The binder covered a largely hydrophobic surface of an alpha/beta superfamily hydrolase from Amycolatopsis methanolica, made up of exposed strands and the helices beside them. The structures and outcomes described here all came from computation, and nothing was measured in the lab.

Target sequence: MRLTLDGTPIDYQERGDGPPLLLLPGGAGHADIFDGLAAHLADHYRVAAMSSRLVSARQNGDQHPRVYAEDALGLIDALFDEPPAVFGFSAGAITTLDLLARHPERVRLAVVHEPPVAWTKRRG

Starting binder, 84 residues: MYSLQIIFNPKDDEEIDKAKKKAKKIKKLVKKYDPDPKLKEEEKADKEFNGNNRYIITVEIYDLELSEEEQIEFFKELLKLLAN

Here is the predicted structure of the unmutated complex.
């Protein structure tokens, strides 16, 4: 699915019914990393998973979290009638924190997840 | 650095009470994966968010280590807990 925000295409996936949930991806910017999580949450949430403008618009180099947060805000306004829960993963966590700092009334709650360096246990 | 942060933005006393109850459930959930978790809970009136008086509840979990399989299961349980 695709929405145009101020001339910039933003891809997203949407499924389920219930309170709104927005999923913001990491640095690669693809929403499909959430496919499994979104499928399990569709019975509890109306889930939107956003691809970043780096993927949707094939843009390079704009790394400012404010730009990504404005994209998220535009998607929230287009899709939801109430403030969503927001889950931000890696770079999406930074976007989520910027959204909260600048538009706290637009977020019901946030989950932000930065993977540590030792994210996975060593096998051995 | 934080492995995980859950930030509640309750609008009234009922939502504050619900958020505190969910924070307890979050701690219980985390203990399934790390029996001695490093976590901090913080509550404050925070005017720095857009100049309005806001009551913020934050649960921070440090150094939580999850395999890829555990991540999927953990975040499913966490987000289901937070659905209402």
């Amino acid at each position: 699915m695709r929405l145009t925000l101020d001339g910039t295409p933003i891809d997203y996936q949407e499924r389920g019914d219930g309170p709104p949930l927005l999923l913001l991806p990491g640095g690669a910017g693809h929403a499909d990393i959430f496919d499994g999580l979104a499928a399990h949450l569709a019975d509890h949430y109306r889930v939107a998973a956003m691809s970043s403008r780096l993927v949707s618009a094939r843009q390079n180099g704009d790394q400012h979290p404010r730009v990504y947060a404005e994209d998220a805000l535009g998607l929230i306004d287009a899709l939801f009638d109430e403030p969503p829960a927001v889950f931000g993963f890696s770079a999406g966590a930074i976007t989520t924190l910027d959204l909260l700092a600048r538009h706290p009334e637009r977020v019901r709650l946030a989950v932000v997840h930065e993977p540590p360096v030792a994210w996975t246990k060593r096998r051995g | 650095m934080y492995s995980l942060q859950i930030i509640f933005n309750p609008k009234d006393d009922e939502e504050i009470d619900k958020a505190k109850k969910k924070a307890k459930k979050i701690k219980k959930l985390v203990k399934k994966y790390d029996p001695d978790p490093k976590l901090k809970e913080e509550e404050k009136a925070d005017k720095e968010f857009n100049g309005n008086n806001r009551y913020i509840i934050t649960v921070e979990i440090y150094d939580l280590e999850l395999s890829e399989e555990e991540q999927i299961e953990f975040f499913k349980e966490l987000l289901k807990l937070l659905a209402n």

The binder's first strand paired with the target's backbone from Arg108 to Glu114, while its second helix lay against the target's Leu37, His40, Leu41, Tyr45 and Phe87. Each design mutated the current lead, initially the starting binder, and its mutations were carried forward only if predicted binding improved.

## Design 1: Phe8 and Phe75

With arginine in place of Phe8 and glutamate in place of Phe75, the binder was predicted to bind less avidly. Arg8 left the target's Leu109 for Arg108, gaining a backbone hydrogen bond but meeting a like charge. Glu75 kept the target's Phe87 but lost His113, and the strand pairing shifted. Both sites probably suited charge poorly.

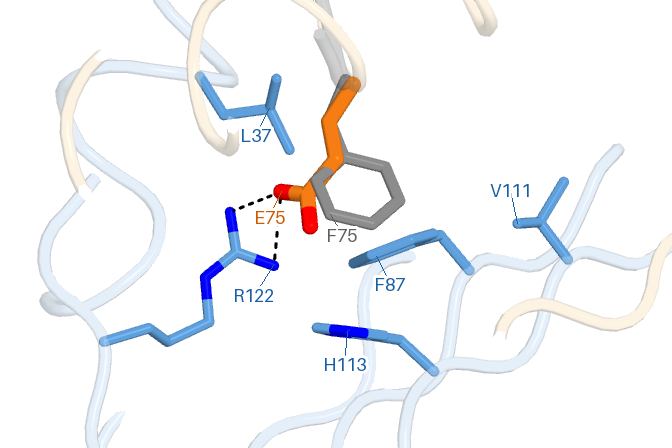
Glutamate in place of Phe75 near the target's Phe87 and His113, with the old side chain gray, the new one orange and target residues blue. Here and below, any dashes link polar atoms that lie close in one sampled model; a bond that most other predictions lack is treated as absent in the text.

## Design 2: Glu65 and Asn84

Arginine in place of Glu65 and tyrosine in place of Asn84 spared predicted affinity. Loop position 65 had no lasting target contact either way. Tyr84 settled against the target's Pro19, a peripheral contact that apparently added little.

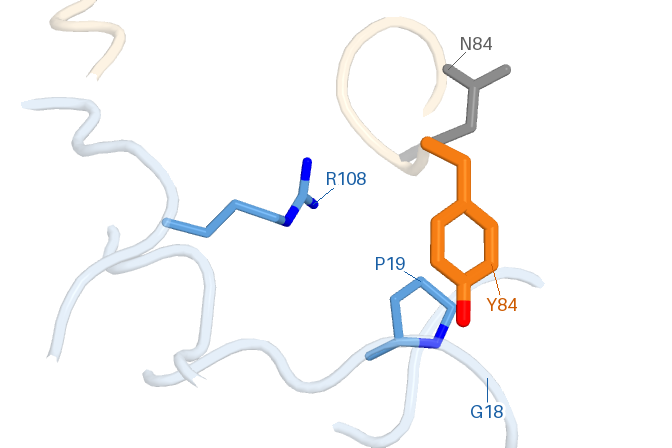
Tyrosine in place of Asn84, with the target's Pro19 and Arg108.

## Design 3: Leu66 and Leu79

Tyrosine in place of Leu66 and glutamine in place of Leu79 gave far weaker computed binding. Position 66 stayed off the interface. Leu79 had nestled against the target's Leu37 and Leu41, and glutamine lost Leu37. A polar amide in this greasy patch was the likelier culprit.

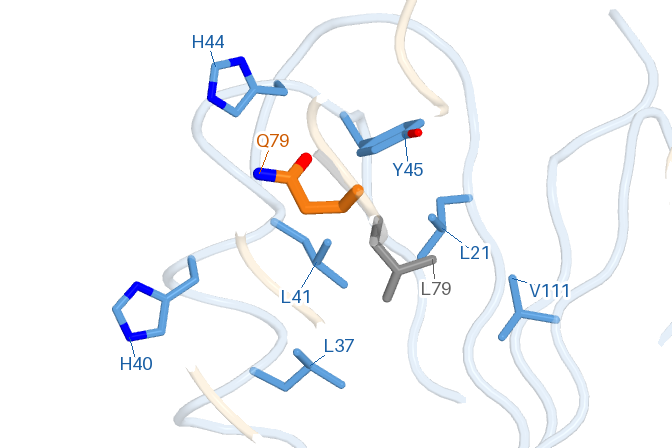
Glutamine in place of Leu79, among the target's Leu37, Leu41 and Tyr45.

## Design 4: Gln5 and Ile7

Following threonine in place of Gln5 and proline in place of Ile7, the modelled complex showed severely impaired binding. No reliable binding arrangement emerged. The original residues had made backbone hydrogen bonds to the target's Val112 and Ala110, respectively. Proline lacks a backbone NH and fits strands badly, so it plausibly broke the pairing.

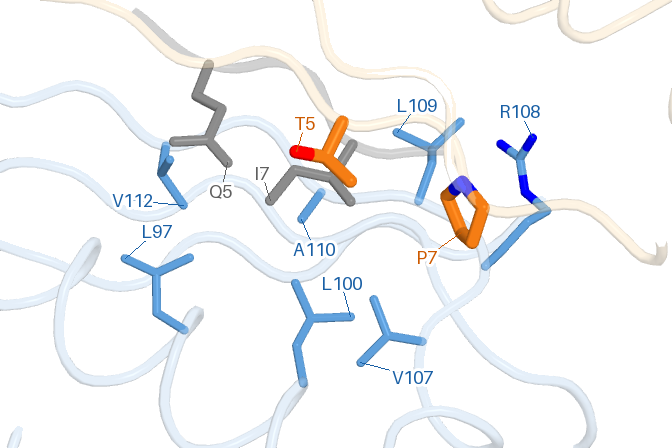
Proline in place of Ile7 and threonine in place of Gln5, laid onto the earlier pose beside the target's Leu100, Ala110 and Val112.

## Design 5: Phe49 and Lys76

With lysine in place of Phe49 and isoleucine in place of Lys76, the binder was expected to bind more avidly. Lys49 gave up a contact with the target's Ala101, while Ile76 leaned on the target's His40 as lysine had. These contacts did not explain the gain. The design became the current lead, carrying both mutations forward.

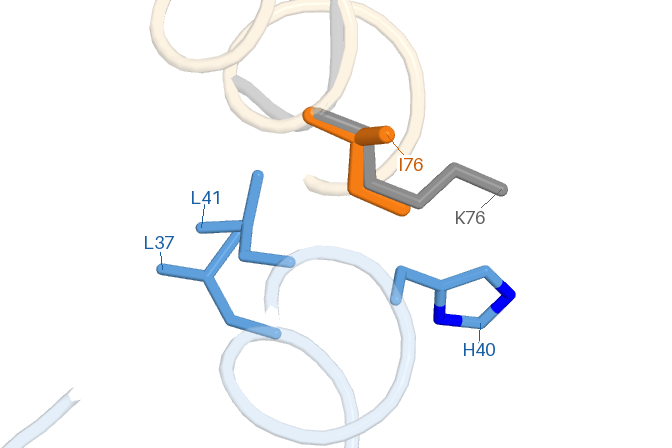
Isoleucine in place of Lys76, beside the target's His40.

## Design 6: Gln5 and Lys80

Asparagine in place of Gln5 and isoleucine in place of Lys80 left predicted affinity about the same. Asn5 preserved the backbone bond to the target's Val112, and Ile80 still touched the target's His44. Neither contact seemed to need the original side chain.

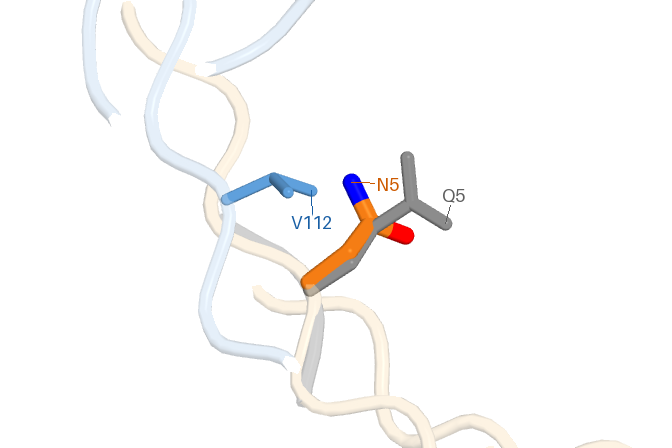
Asparagine in place of Gln5, next to the target's Val112.

## Design 7: Tyr62 and Leu79

Computed binding was essentially unaltered for methionine in place of Tyr62 and phenylalanine in place of Leu79. Position 62 remained clear of the target. Phe79 lost the target's Leu37 but kept Leu41 and spread onto Leu21, Tyr45, Phe87 and Val111. The patch apparently accepted a larger hydrophobe without rewarding it.

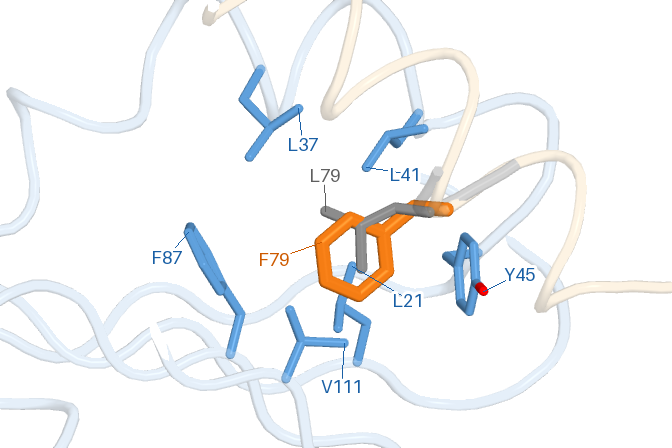
Phenylalanine in place of Leu79, amid the target's Leu21, Leu41, Tyr45, Phe87 and Val111.

## Design 8: Ile72 and Leu82

After valine in place of Ile72 and histidine in place of Leu82, predicted binding was impaired. Neither residue at 72 engaged the target steadily. His82 kept the target's Leu109 and reached Tyr45, but lost the backbone hydrogen bond to Arg108. Its polar ring may have been a poor partner for leucine.

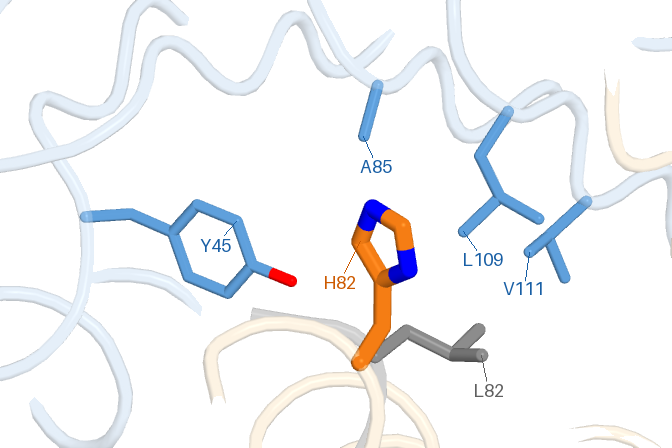
Histidine in place of Leu82, with the target's Tyr45 and Leu109.

## Design 9: Ile6 and Phe8

With valine in place of Ile6 and leucine in place of Phe8, the binder was predicted to bind much as before. The smaller side chains still covered the target's Val111 and Leu109, respectively, suggesting that nonpolar character mattered more than exact size.

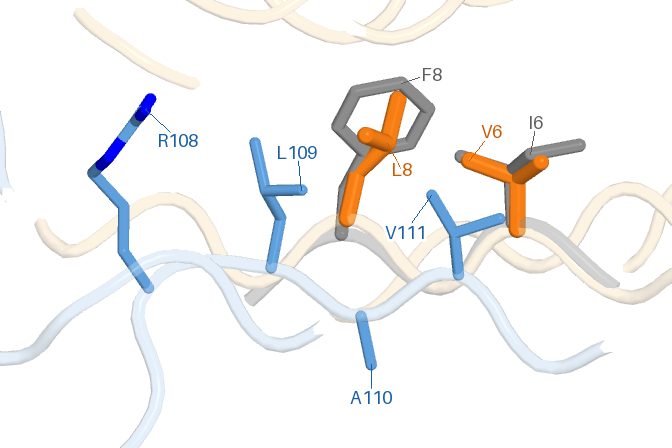
Valine in place of Ile6 and leucine in place of Phe8, along the target's Leu109 and Val111.

## Design 10: Tyr2 and Ala83

Leucine in place of Tyr2 and valine in place of Ala83 preserved modelled affinity. Leu2 found the target's His113. Val83 kept the target's Tyr45 and added Pro19, His44 and a backbone bond to Arg108, yet the extra contacts brought no clear benefit.

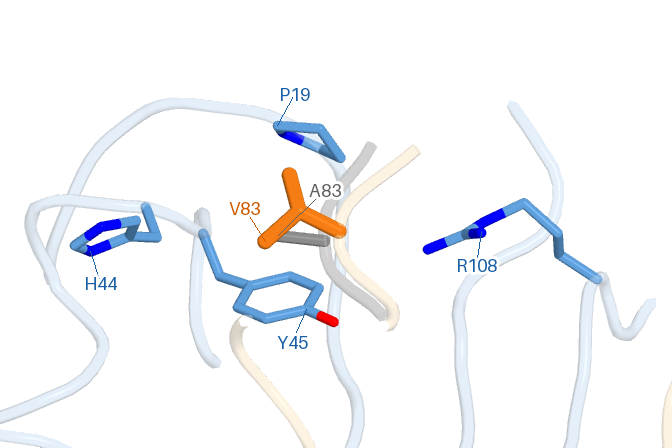
Valine in place of Ala83, near the target's Pro19, His44, Tyr45 and Arg108.

## Design 11: Met1 and Leu82

Glycine in place of Met1 and glutamine in place of Leu82 produced weaker computed binding. Met1 had only grazed the target's Glu114, and glycine made no steady contact. Gln82 still met the target's Leu109, but the binder's Phe8 lost hold of it. Polarity at 82 again seemed unwelcome.

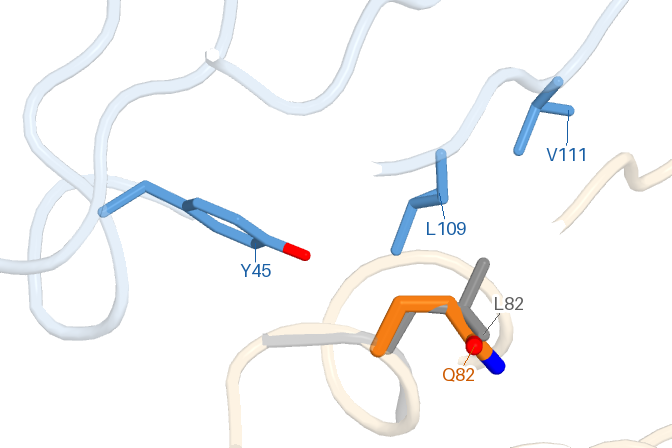
Glutamine in place of Leu82, with the target's Tyr45, Leu109 and Val111.

## Design 12: Gln71 and Asn84

Following glutamate in place of Gln71 and aspartate in place of Asn84, the complex showed little change in predicted binding. Glu71 turned a glancing contact with the target's His113 into a hydrogen bond, while Asp84 drifted from the target's Arg108. Competition from water may have limited the new bond's value.

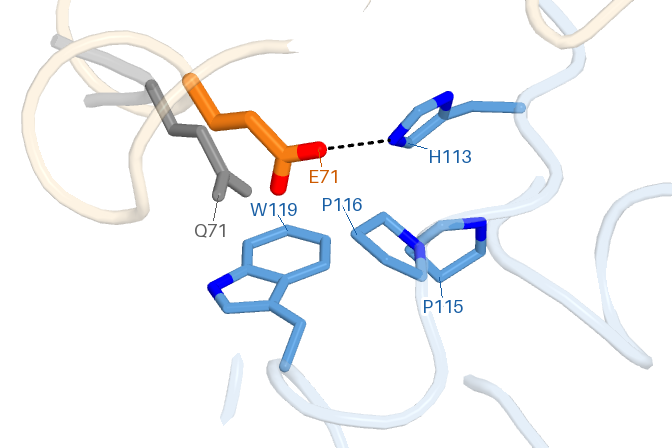
Glutamate in place of Gln71, beside the target's His113.

## Design 13: Met1 and Phe8

With phenylalanine in place of Met1 and histidine in place of Phe8, the binder was expected to bind less avidly. Phe1 gained the target's His113, but His8 only brushed the target's Arg108 and Leu109. As with arginine at 8, losing nonpolar cover on Leu109 was a plausible cause.

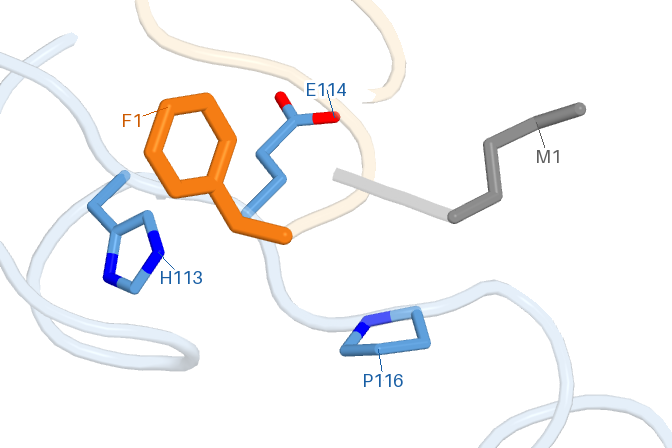
Phenylalanine in place of Met1 near the target's His113 and Glu114, with the old binder laid onto the new pose.

## Design 14: Asn9 and Ile76

Valine in place of Asn9 and glutamine in place of Ile76 spared predicted affinity. Val9 could not make asparagine's hydrogen bonds to the backbone of the target's Pro104 and Val107, but stayed paired with Arg108. Gln76 added a hydrogen bond to the target's His40. The changes may have been minor or offset each other.

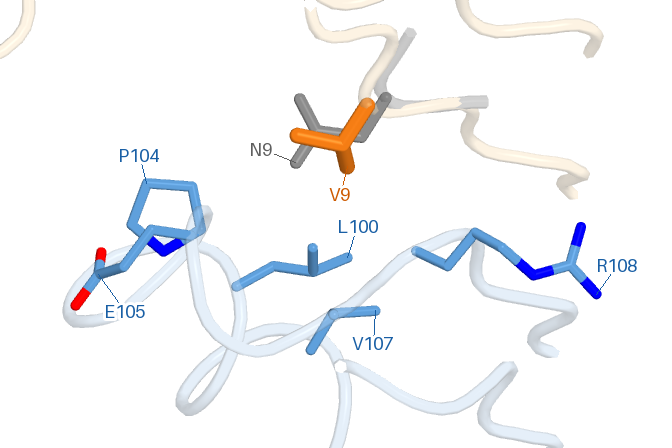
Valine in place of Asn9, by the target's Pro104, Val107 and Arg108.

## Design 15: Ser3 and Leu82

Computed binding held roughly steady for leucine in place of Ser3 and valine in place of Leu82. Leu3 kept the backbone pairing with the target's Glu114, and Val82 retained the target's Arg108 and Leu109. Unlike histidine and glutamine, valine kept position 82 nonpolar, which probably explained the tolerance.

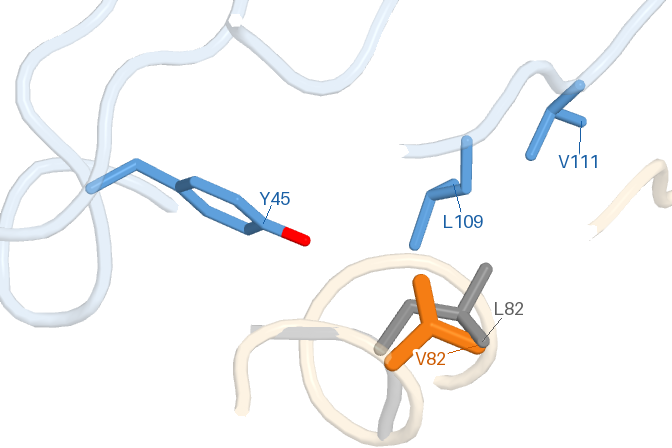
Valine in place of Leu82, near the target's Tyr45, Leu109 and Val111.

## Design 16: Phe75 and Ala83

After leucine in place of Phe75 and glutamate in place of Ala83, modelled binding was far weaker. Leu75 kept the target's Phe87 but traded His113 for Leu37. Glu83 formed a salt bridge with the target's Arg108, while backbone bonds from the binder's 82 and 83 disappeared. Either the missing ring or the disturbed helix end could have been responsible.

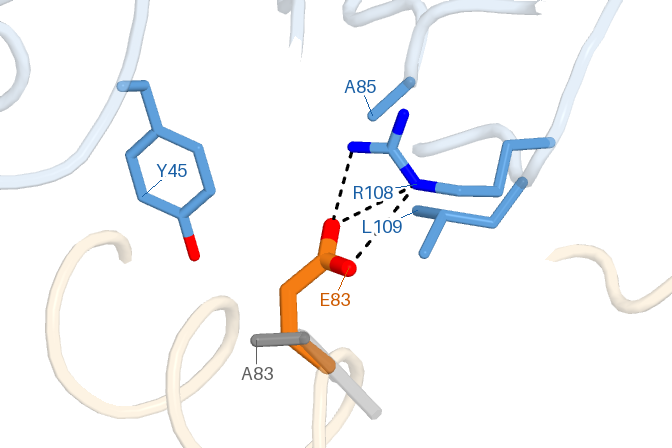
Glutamate in place of Ala83 by the target's Tyr45 and Arg108, with the old binder laid onto the new pose.

## Design 17: Gln71 and Phe75

With serine in place of Gln71 and tyrosine in place of Phe75, the binder was predicted to bind about as before. Ser71 fell out of contact. Tyr75 retained the target's Phe87 and His113 and hydrogen-bonded to the latter. Glutamate and leucine had both lost His113, so an aromatic ring seemed the better fit.

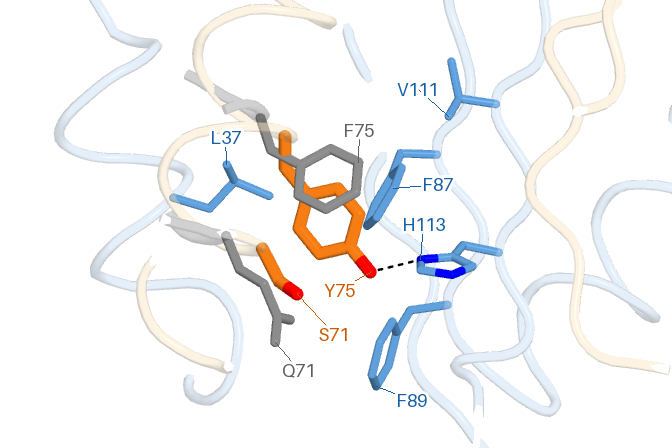
Tyrosine in place of Phe75 and serine in place of Gln71, with the target's Phe87 and His113.

## Design 18: Tyr2 and Leu4

Lysine in place of Tyr2 and methionine in place of Leu4 boosted predicted affinity. Lys2 gained a backbone hydrogen bond to the target's Glu114. Where Leu4 had only skimmed the target's strand, Met4 lay against its Phe87, Val111 and His113. The longer, flexible side chain may have filled that space better, though neither mutation was tested alone. This design became the current lead.

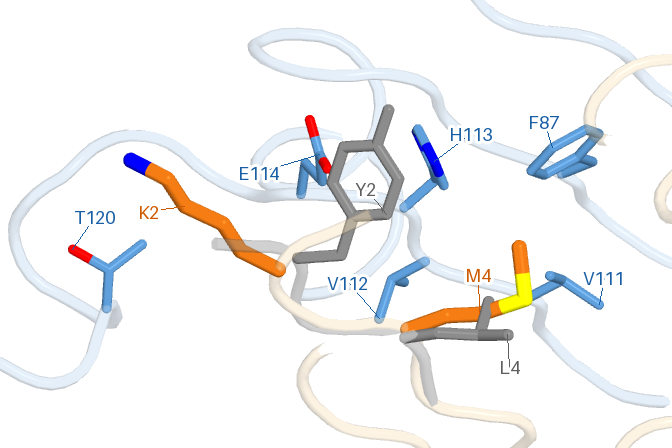
Methionine in place of Leu4 and lysine in place of Tyr2, with the target's Phe87, Val111, His113 and Glu114.

## What this target wants

Design 18 was the best overall, combining Lys2, Met4, Lys49 and Ile76 in a confidently modelled interface.

Its sequence: MKSMQIIFNPKDDEEIDKAKKKAKKIKKLVKKYDPDPKLKEEEKADKEKNGNNRYIITVEIYDLELSEEEQIEFFIELLKLLAN

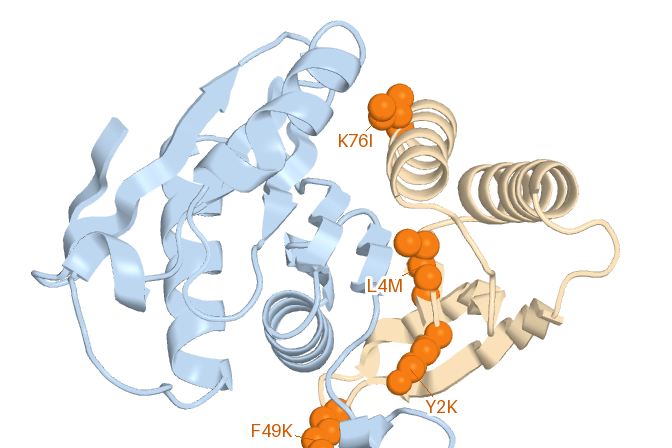
The whole final complex, with the target pale blue, the binder pale orange and side chains that differ from the start as orange spheres.

The predictions favored an unbroken binder strand, pairing through positions 3, 5 and 7 with the target's Glu114, Val112 and Ala110. Nonpolar side chains suited binder positions 4, 6 and 8: methionine reaching the target's Phe87, isoleucine or valine on Val111, and phenylalanine or leucine on Leu109.

On the binder's helix, they favored an aromatic ring at 75 between the target's Phe87 and His113, leucine or phenylalanine at 79, leucine or valine at 82, and alanine or valine at 83. Positions 76 and 80 accepted more varied chemistry.

Although mutations always came in pairs, the predictions argued against proline in the pairing strand, polar or charged side chains at 8, 79 and 82, and glutamate at 75 or 83. An extra hydrogen bond or salt bridge was no guarantee of better predicted binding.